A site that mixes exposed hydrophobic side chains with charged and polar groups poses a chemical problem: a binder has to cover the oily surface without stranding the polar groups away from water. Here the site belongs to a bacterial plasmid maintenance system killer protein, and the binder is a nanobody (VHH).

Target sequence: MRFPGHIQRIALRKLFMLHRAKELQDLRIPPANRLEKLKGGRIGQYSIRINDQWRICFLWHDANAYDIEIVDYH

Starting nanobody: QVQLAESGGGLVQPGGSLRLSCSASGGTGAILLSGWYRQAPGKQRELVASILVVFGTDTNYADSVKGRFTISRDNVEKRVYLEMNNLKPEDTAVYYCNALAGVTEYWGQGTQVTVSS

Structure prediction before any mutation:
Amino acid sequence: MRFPGHIQRIALRKLFMLHRAKELQDLRIPPANRLEKLKGGRIGQYSIRINDQWRICFLWHDANAYDIEIVDYH
Amino acid sequence: QVQLAESGGGLVQPGGSLRLSCSASGGTGAILLSGWYRQAPGKQRELVASILVVFGTDTNYADSVKGRFTISRDNVEKRVYLEMNNLKPEDTAVYYCNALAGVTEYWGQGTQVTVSS
């Protein structure tokens, strides 16, 4: 599936936030990130929102994000 | 579809240096995030370093490699490098190149790094 170009700029900004975060809680700001601990098939992962359709999913440990994916949540 | 190929692994003595290279091919658009992971026998895969180019160059490192490893990216050659200095036996692992291209995460097949005393 092709990633929409206008969403790419937002995704890069969110990825920058992941890179700069020192603690998981840093990602609660801005509130629009809607930091969320995931369940089910993604248990152990977290997500932050790109928009209503796309999220960035990742593992968090040792002050770093791991296994970063951009996921279609619609 | 992106294909990633690692090179530069090998056997080195403690205190030595290696440079890993990762080339990307397959003709896709923007690579949003690039990185190196490693997996030692009996352990989970762990992040070593990642690099993002959005407001200039931004890099992130695992605590265990800070000050010894440097990730860099050559946008002209479309390569990502990991310079590994002052290598230790605990750095022994298969090192994997990783890239997020669009919404798809791609992995290389891995290159073995062995640091033997």
């Amino acid at each position: 599936m092709r990633f929409p170009g206008h969403i790419q700029r937002i995704a890069l900004r969110k990825l920058f936030m992941l890179h700069r975060a020192k603690e998981l809680q840093d990602l609660r700001i801005p509130p629009a990130n809607r930091l969320e601990k995931l369940k089910g098939g993604r248990i152990g992962q977290y997500s932050i929102r790109i928009n209503d359709q796309w999220r960035i999913c990742f593992l968090w440990h040792d002050a770093n994000a791991y296994d970063i994916e951009i996921v279609d949540y619609h | 579809q992106v294909q990633l190929a690692e090179s530069g692994g090998g056997l080195v003595q403690p205190g030595g240096s290696l440079r890993l290279s990762c080339s990307a091919s397959g003709g896709t658009g923007a690579i949003l995030l690039s990185g190196w992971y490693r997996q030692a026998p009996g352990k989970q895969r762990e992040l070593v370093a990642s690099i993002l180019v959005v407001f200039g160059t931004d890099t992130n490192y695992a605590d265990s490699v800070k000050g010894r490893f440097t990730i860099s990216r050559d946008n002209v050659e479309k390569r990502v490098y990991l310079e590994m200095n002052n290598l230790k036996p605990e750095d022994t692992a298969v090192y994997y190149c990783n890239a997020l291209a669009g919404v798809t995460e791609y992995w290389g097949q891995g290159t073995q790094v062995t640091v033997s005393s």

Every structure and binding effect described here is inferred by computation, not observed in an experiment. Numbering runs sequentially along each chain, with no antibody scheme applied. Each candidate is built from and compared with the reference, the best design so far, which is initially the starting nanobody.

## Candidate 1: position 104

Problem: What follows from changing T to D at position 104, in the binder's CDR3 loop?

Solution: Predicted binding is about the same, and the reference stays. Neither side chain makes steady contact with the target, so the added charge apparently finds no partner. Elsewhere, binder L32 loses contact with target L15 at no evident cost.

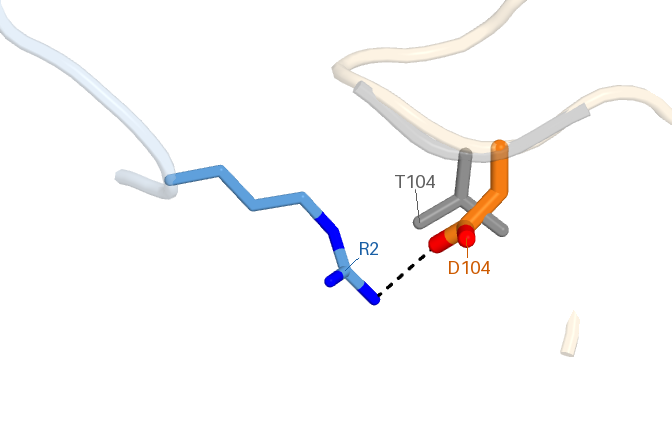
T to D at position 104 with target R2, showing the old side chain in gray, the new one in orange and the target in blue. Each close-up shows one of several predicted models, with close polar atoms joined by dashes; the text goes by what most predictions agree on, which may be fewer bonds.

## Candidate 2: position 58

Problem: How does D to T at position 58, in CDR2, fare?

Solution: It underperforms in silico and is dropped. Binder D58 rests against target F16 and H19, hydrogen-bonds to H19 and forms a salt bridge with R20. Threonine lacks the charge for that bridge, a plausible cause, but the candidate cannot be placed reliably enough to tell.

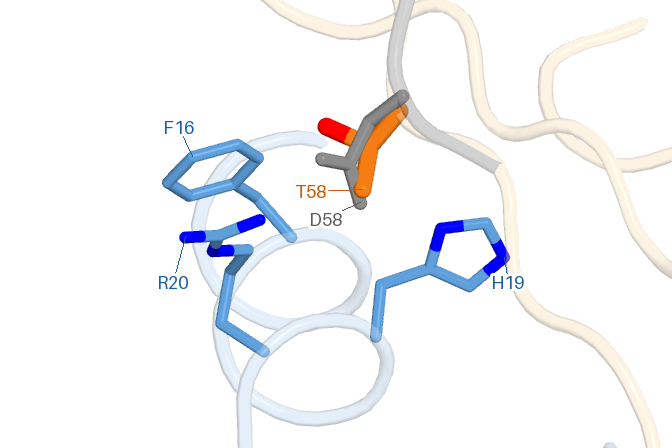
D to T at position 58, with the candidate laid onto the reference pose beside target F16, H19 and R20.

## Candidate 3: position 28

Problem: The mutation is T to L at position 28, in CDR1. What is its effect?

Solution: The predicted effect is neutral, so T28 remains. Neither residue steadily touches the target, which seems to leave leucine nothing to bury itself against. Binder S50 picks up packing with target H19, without a clear benefit.

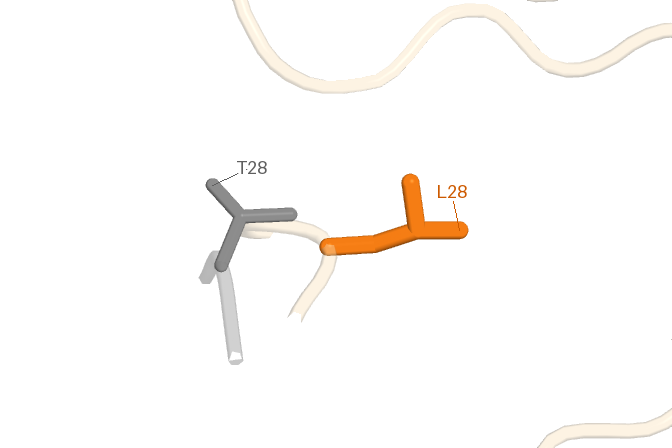
T to L at position 28, with no target residue close enough to draw.

## Candidate 4: position 100

Problem: What happens with L to Q at position 100, in CDR3?

Solution: The candidate is predicted to bind more weakly, and leucine stays. Binder L100 lies against target L15 and I70, whose side chains offer an amide no hydrogen bonds. A polar mismatch is the likely explanation, although the new pose is uncertain.

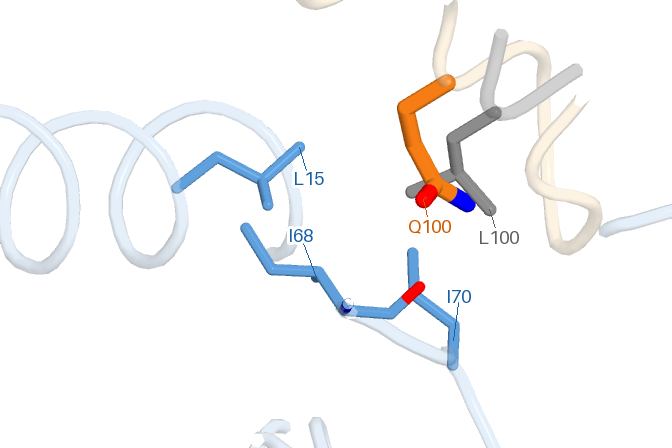
L to Q at position 100, with target L15, I68 and I70.

## Candidate 5: position 52

Problem: How does L to Y at position 52, in CDR2, compare with the reference?

Solution: It brings a predicted loss and is set aside. Binder L52 nestles against target L15 and F16. Tyrosine may be too bulky there, or its hydroxyl may lack a partner; without a dependable pose, both remain conjectures.

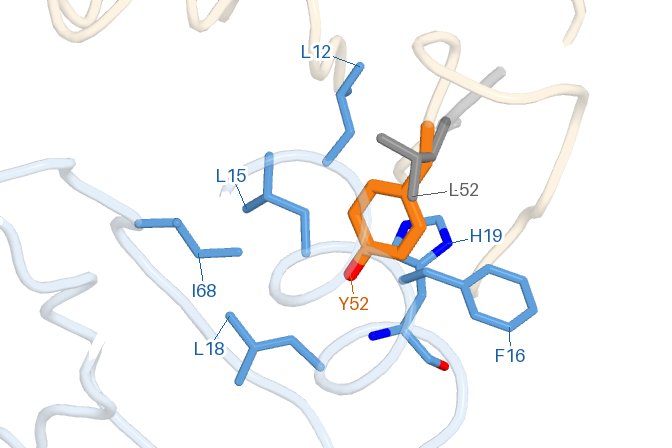
L to Y at position 52, overlaid on the reference pose with target L12, L15, F16, L18, H19 and I68.

## Candidate 6: position 58

Problem: What does D to Q at position 58, in CDR2, do?

Solution: The predicted effect is negative, so aspartate is retained. Glutamine could in principle hydrogen-bond to target H19, as D58 does, but cannot replace the salt bridge to target R20. That may matter in this background, though the candidate's contacts are unresolved.

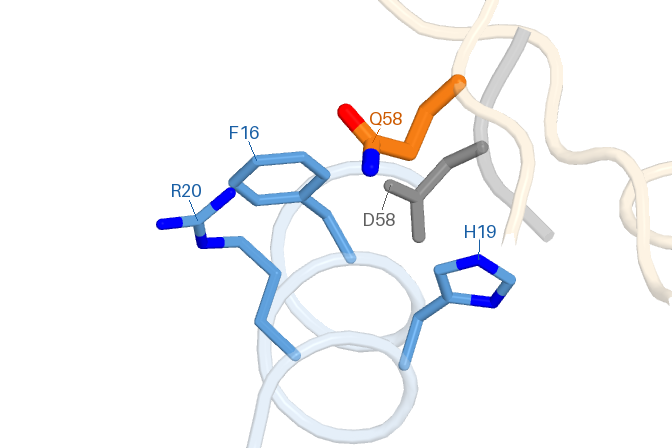
D to Q at position 58, with target F16, H19 and R20.

## Candidate 7: position 55

Problem: CDR2 receives F to S at position 55. What is the outcome?

Solution: The two designs are roughly level in silico, and F55 stays. It only grazes target R13, so its ring may contribute little. The serine candidate has no reliable pose, which makes this reading tentative.

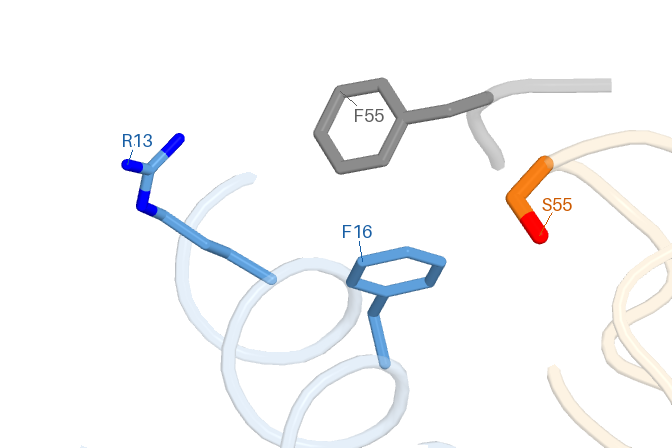
F to S at position 55, placed on the reference pose with target R13 and F16.

## Candidate 8: position 105

Problem: What comes of E to S at position 105, in CDR3?

Solution: The result is a predicted gain, and this candidate becomes the reference. Binder E105 sits close to target D67, putting two negative charges together. Serine removes that pairing and hydrogen-bonds to the backbone of target I68, while binder V103 gains a backbone-to-backbone hydrogen bond with target I70. Relieving the repulsion plausibly lets the two chains settle together.

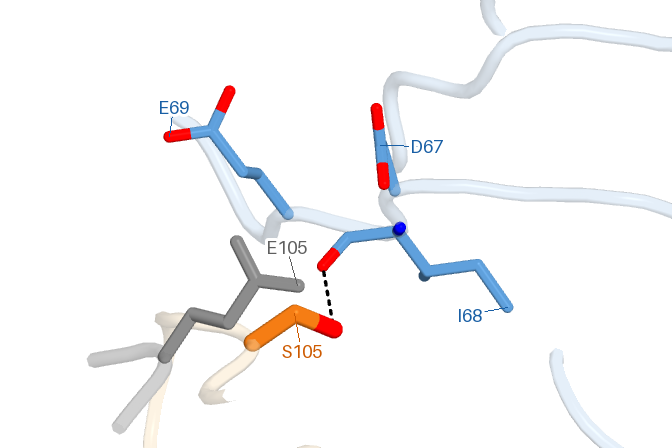
E to S at position 105, with target D67, I68 and E69.

## Candidate 9: position 101

Problem: With S105 in place, how does A to Q at position 101, in CDR3, perform?

Solution: Computed binding hardly moves, and alanine is kept. Although its neighbor L100 is part of the interface, position 101 makes no lasting target contact with either side chain.

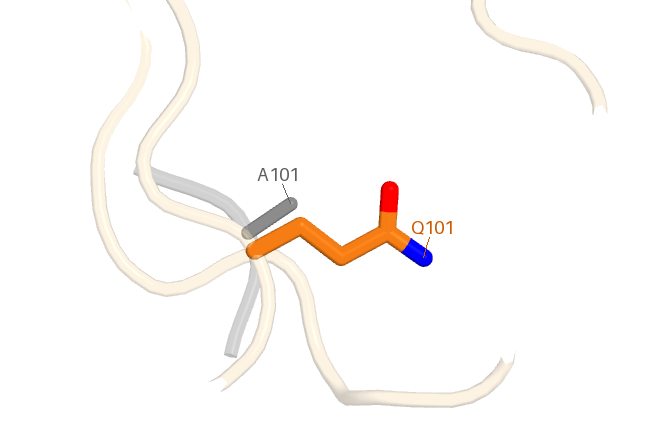
A to Q at position 101, with no target residue near enough to show.

## Candidate 10: position 58

Problem: What does D to Q at position 58 do in the reference that carries S105?

Solution: Predicted binding is essentially unchanged, and D58 stays. Glutamine still leans on target F16 but gives up the packing and hydrogen bond with H19 and the salt bridge with R20. The same mutation underperforms in the starting design, so S105 may steady the interface enough to absorb these losses.

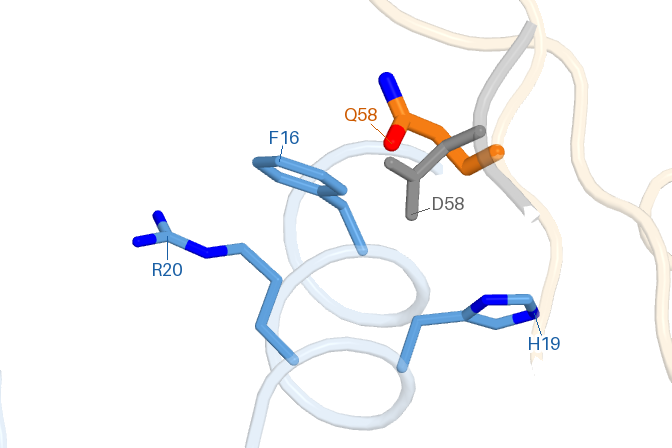
D to Q at position 58, shown against target F16, H19 and R20.

## Candidate 11: position 54

Problem: What is the effect of V to L at position 54, in CDR2?

Solution: There is no clear predicted change, so the reference holds. Valine touches target L12 and F16, whereas leucine touches L12 and R13, and binder L52 loses contact with target H19. The longer side chain appears to trade one partner for another.

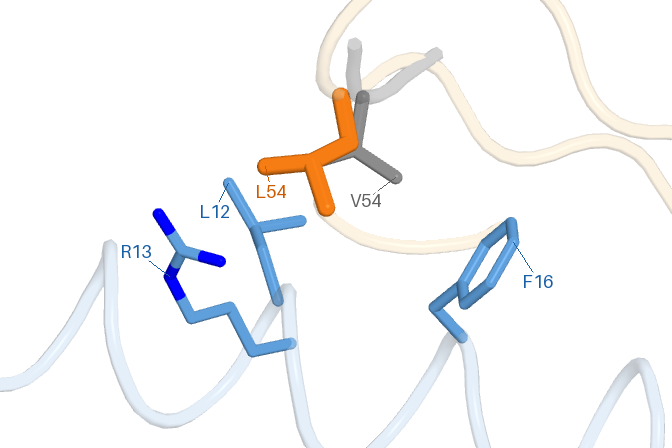
V to L at position 54, with target L12, R13 and F16.

## Candidate 12: position 50

Problem: How does the binder respond to S to T at position 50, in CDR2?

Solution: It outperforms the reference in silico, and T50 is carried forward with S105. Serine hydrogen-bonds to target H19; threonine keeps that bond and adds a backbone hydrogen bond to the same residue. Its branched side chain preserves the hydroxyl and may hold the local geometry more firmly.

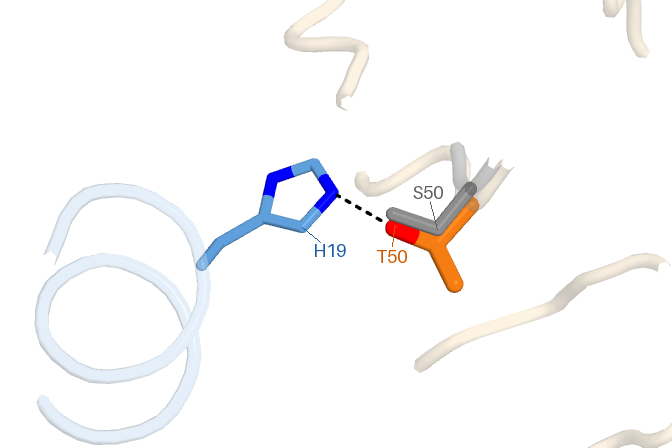
S to T at position 50, with target H19.

## Candidate 13: position 54

Problem: What results from V to Y at position 54, in CDR2?

Solution: This candidate is predicted to bind more tightly and takes over as the reference. Tyrosine keeps valine's contacts with target L12 and F16 and also reaches R13. Its broad ring probably suits this stretch of helix, spanning hydrophobic side chains and an arginine where leucine only exchanges partners.

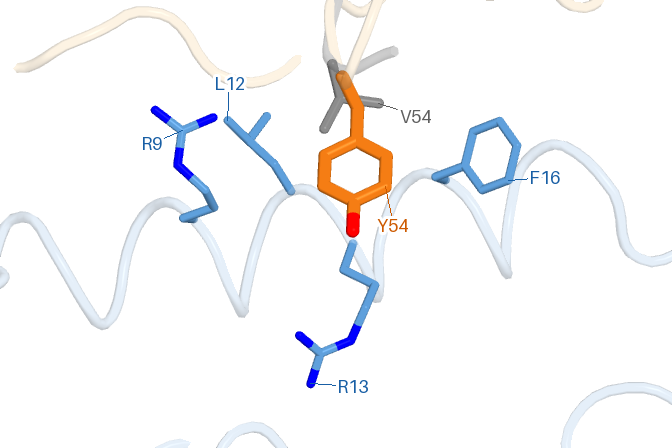
V to Y at position 54, with target R9, L12, R13 and F16.

## Candidate 14: position 54

Problem: Next comes Y to G at position 54. How does it compare?

Solution: A predicted loss follows, and tyrosine stays. With no side chain, glycine only brushes target L12 and F16 and misses R13. Binder L100 also loses contact with target I70, and binder V103 with target W54, suggesting a wider loosening. Binder S105 regains a hydrogen bond to the target I68 backbone, absent in the current reference, but this apparently does not compensate.

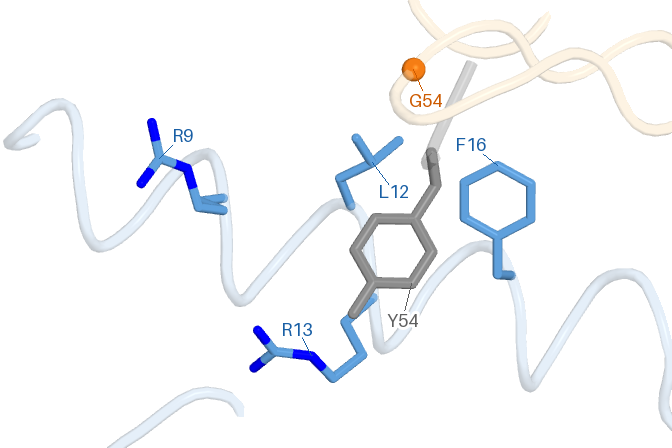
Y to G at position 54, with target R9, L12, R13 and F16.

## Candidate 15: position 58

Problem: With T50, Y54 and S105 present, what does D to T at position 58 do?

Solution: Weaker binding is predicted, and the mutation is discarded. Threonine contacts target F16 and H19 but lacks aspartate's hydrogen bond to H19 and salt bridge to R20. Binder L52 also slips off target H19. Since glutamine loses the same polar bonds without penalty in candidate 10, threonine's short, branched shape or the changed background may contribute.

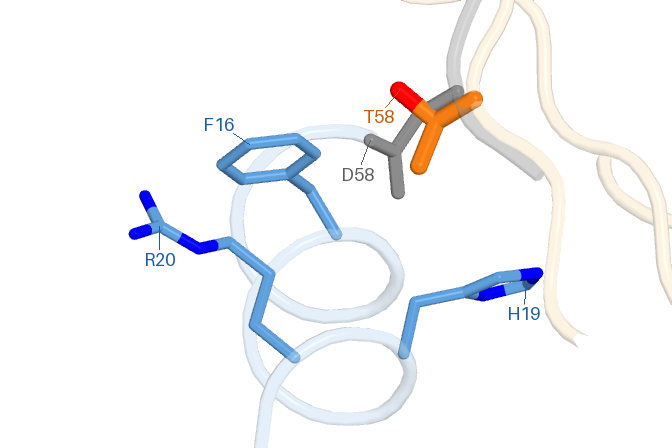
D to T at position 58, with target F16, H19 and R20.

## Candidate 16: position 54

Problem: How does Y to T at position 54 fare?

Solution: The candidate underperforms in silico, leaving Y54 in place. Of tyrosine's target partners, threonine keeps L12 and loses R13 and F16, and binder L52 again parts from target H19. A small polar side chain seems unable to cover this patch.

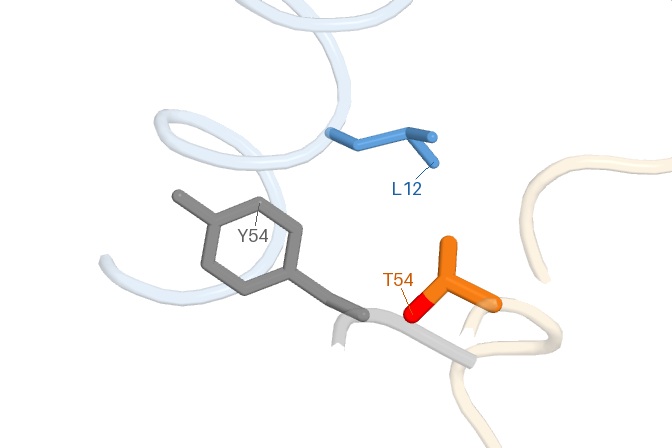
Y to T at position 54, with the reference binder laid onto the new pose beside target L12.

## What this target wants

The best design is candidate 13: QVQLAESGGGLVQPGGSLRLSCSASGGTGAILLSGWYRQAPGKQRELVATILVYFGTDTNYADSVKGRFTISRDNVEKRVYLEMNNLKPEDTAVYYCNALAGVTSYWGQGTQVTVSS

It combines S to T at position 50, V to Y at position 54 and E to S at position 105. Its predicted gain over the start is large, although confidence in the modelled interface is only moderate.

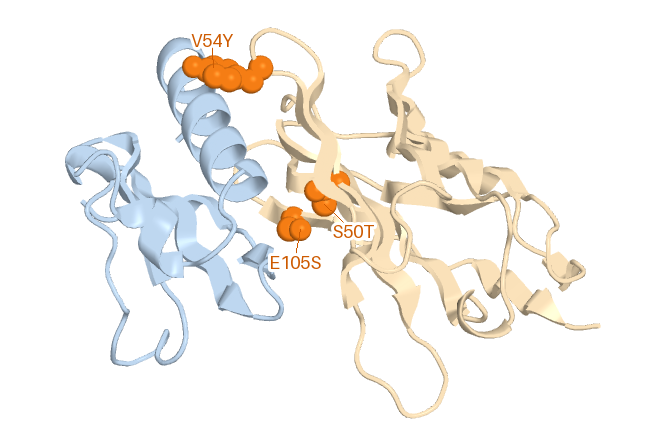
The whole final complex, with the target pale blue, the binder pale orange and side chains that differ from the start as orange spheres.

The predictions favor hydrophobic cover for the target's helical face and the adjoining I70. That means leucine over tyrosine at binder position 52, leucine over glutamine at 100, and a broad tyrosine ring at 54 to span target L12, R13 and F16. Binder L32, L33, Y37, L47, N60 and V103 also carry the modelled interface, though no alternatives are tested there.

Around target H19 and R20, they favor threonine at binder position 50 and aspartate at 58, where glutamine is tolerated in only one of two backgrounds. Near target D67, they prefer a small, neutral serine at binder position 105. The mutations tried at 28, 55, 101 and 104 make little predicted difference. The choices they disfavor are glutamate at 105, a polar amide at 100, a bulky tyrosine at 52, threonine at 58, and shrinking the side chain at 54.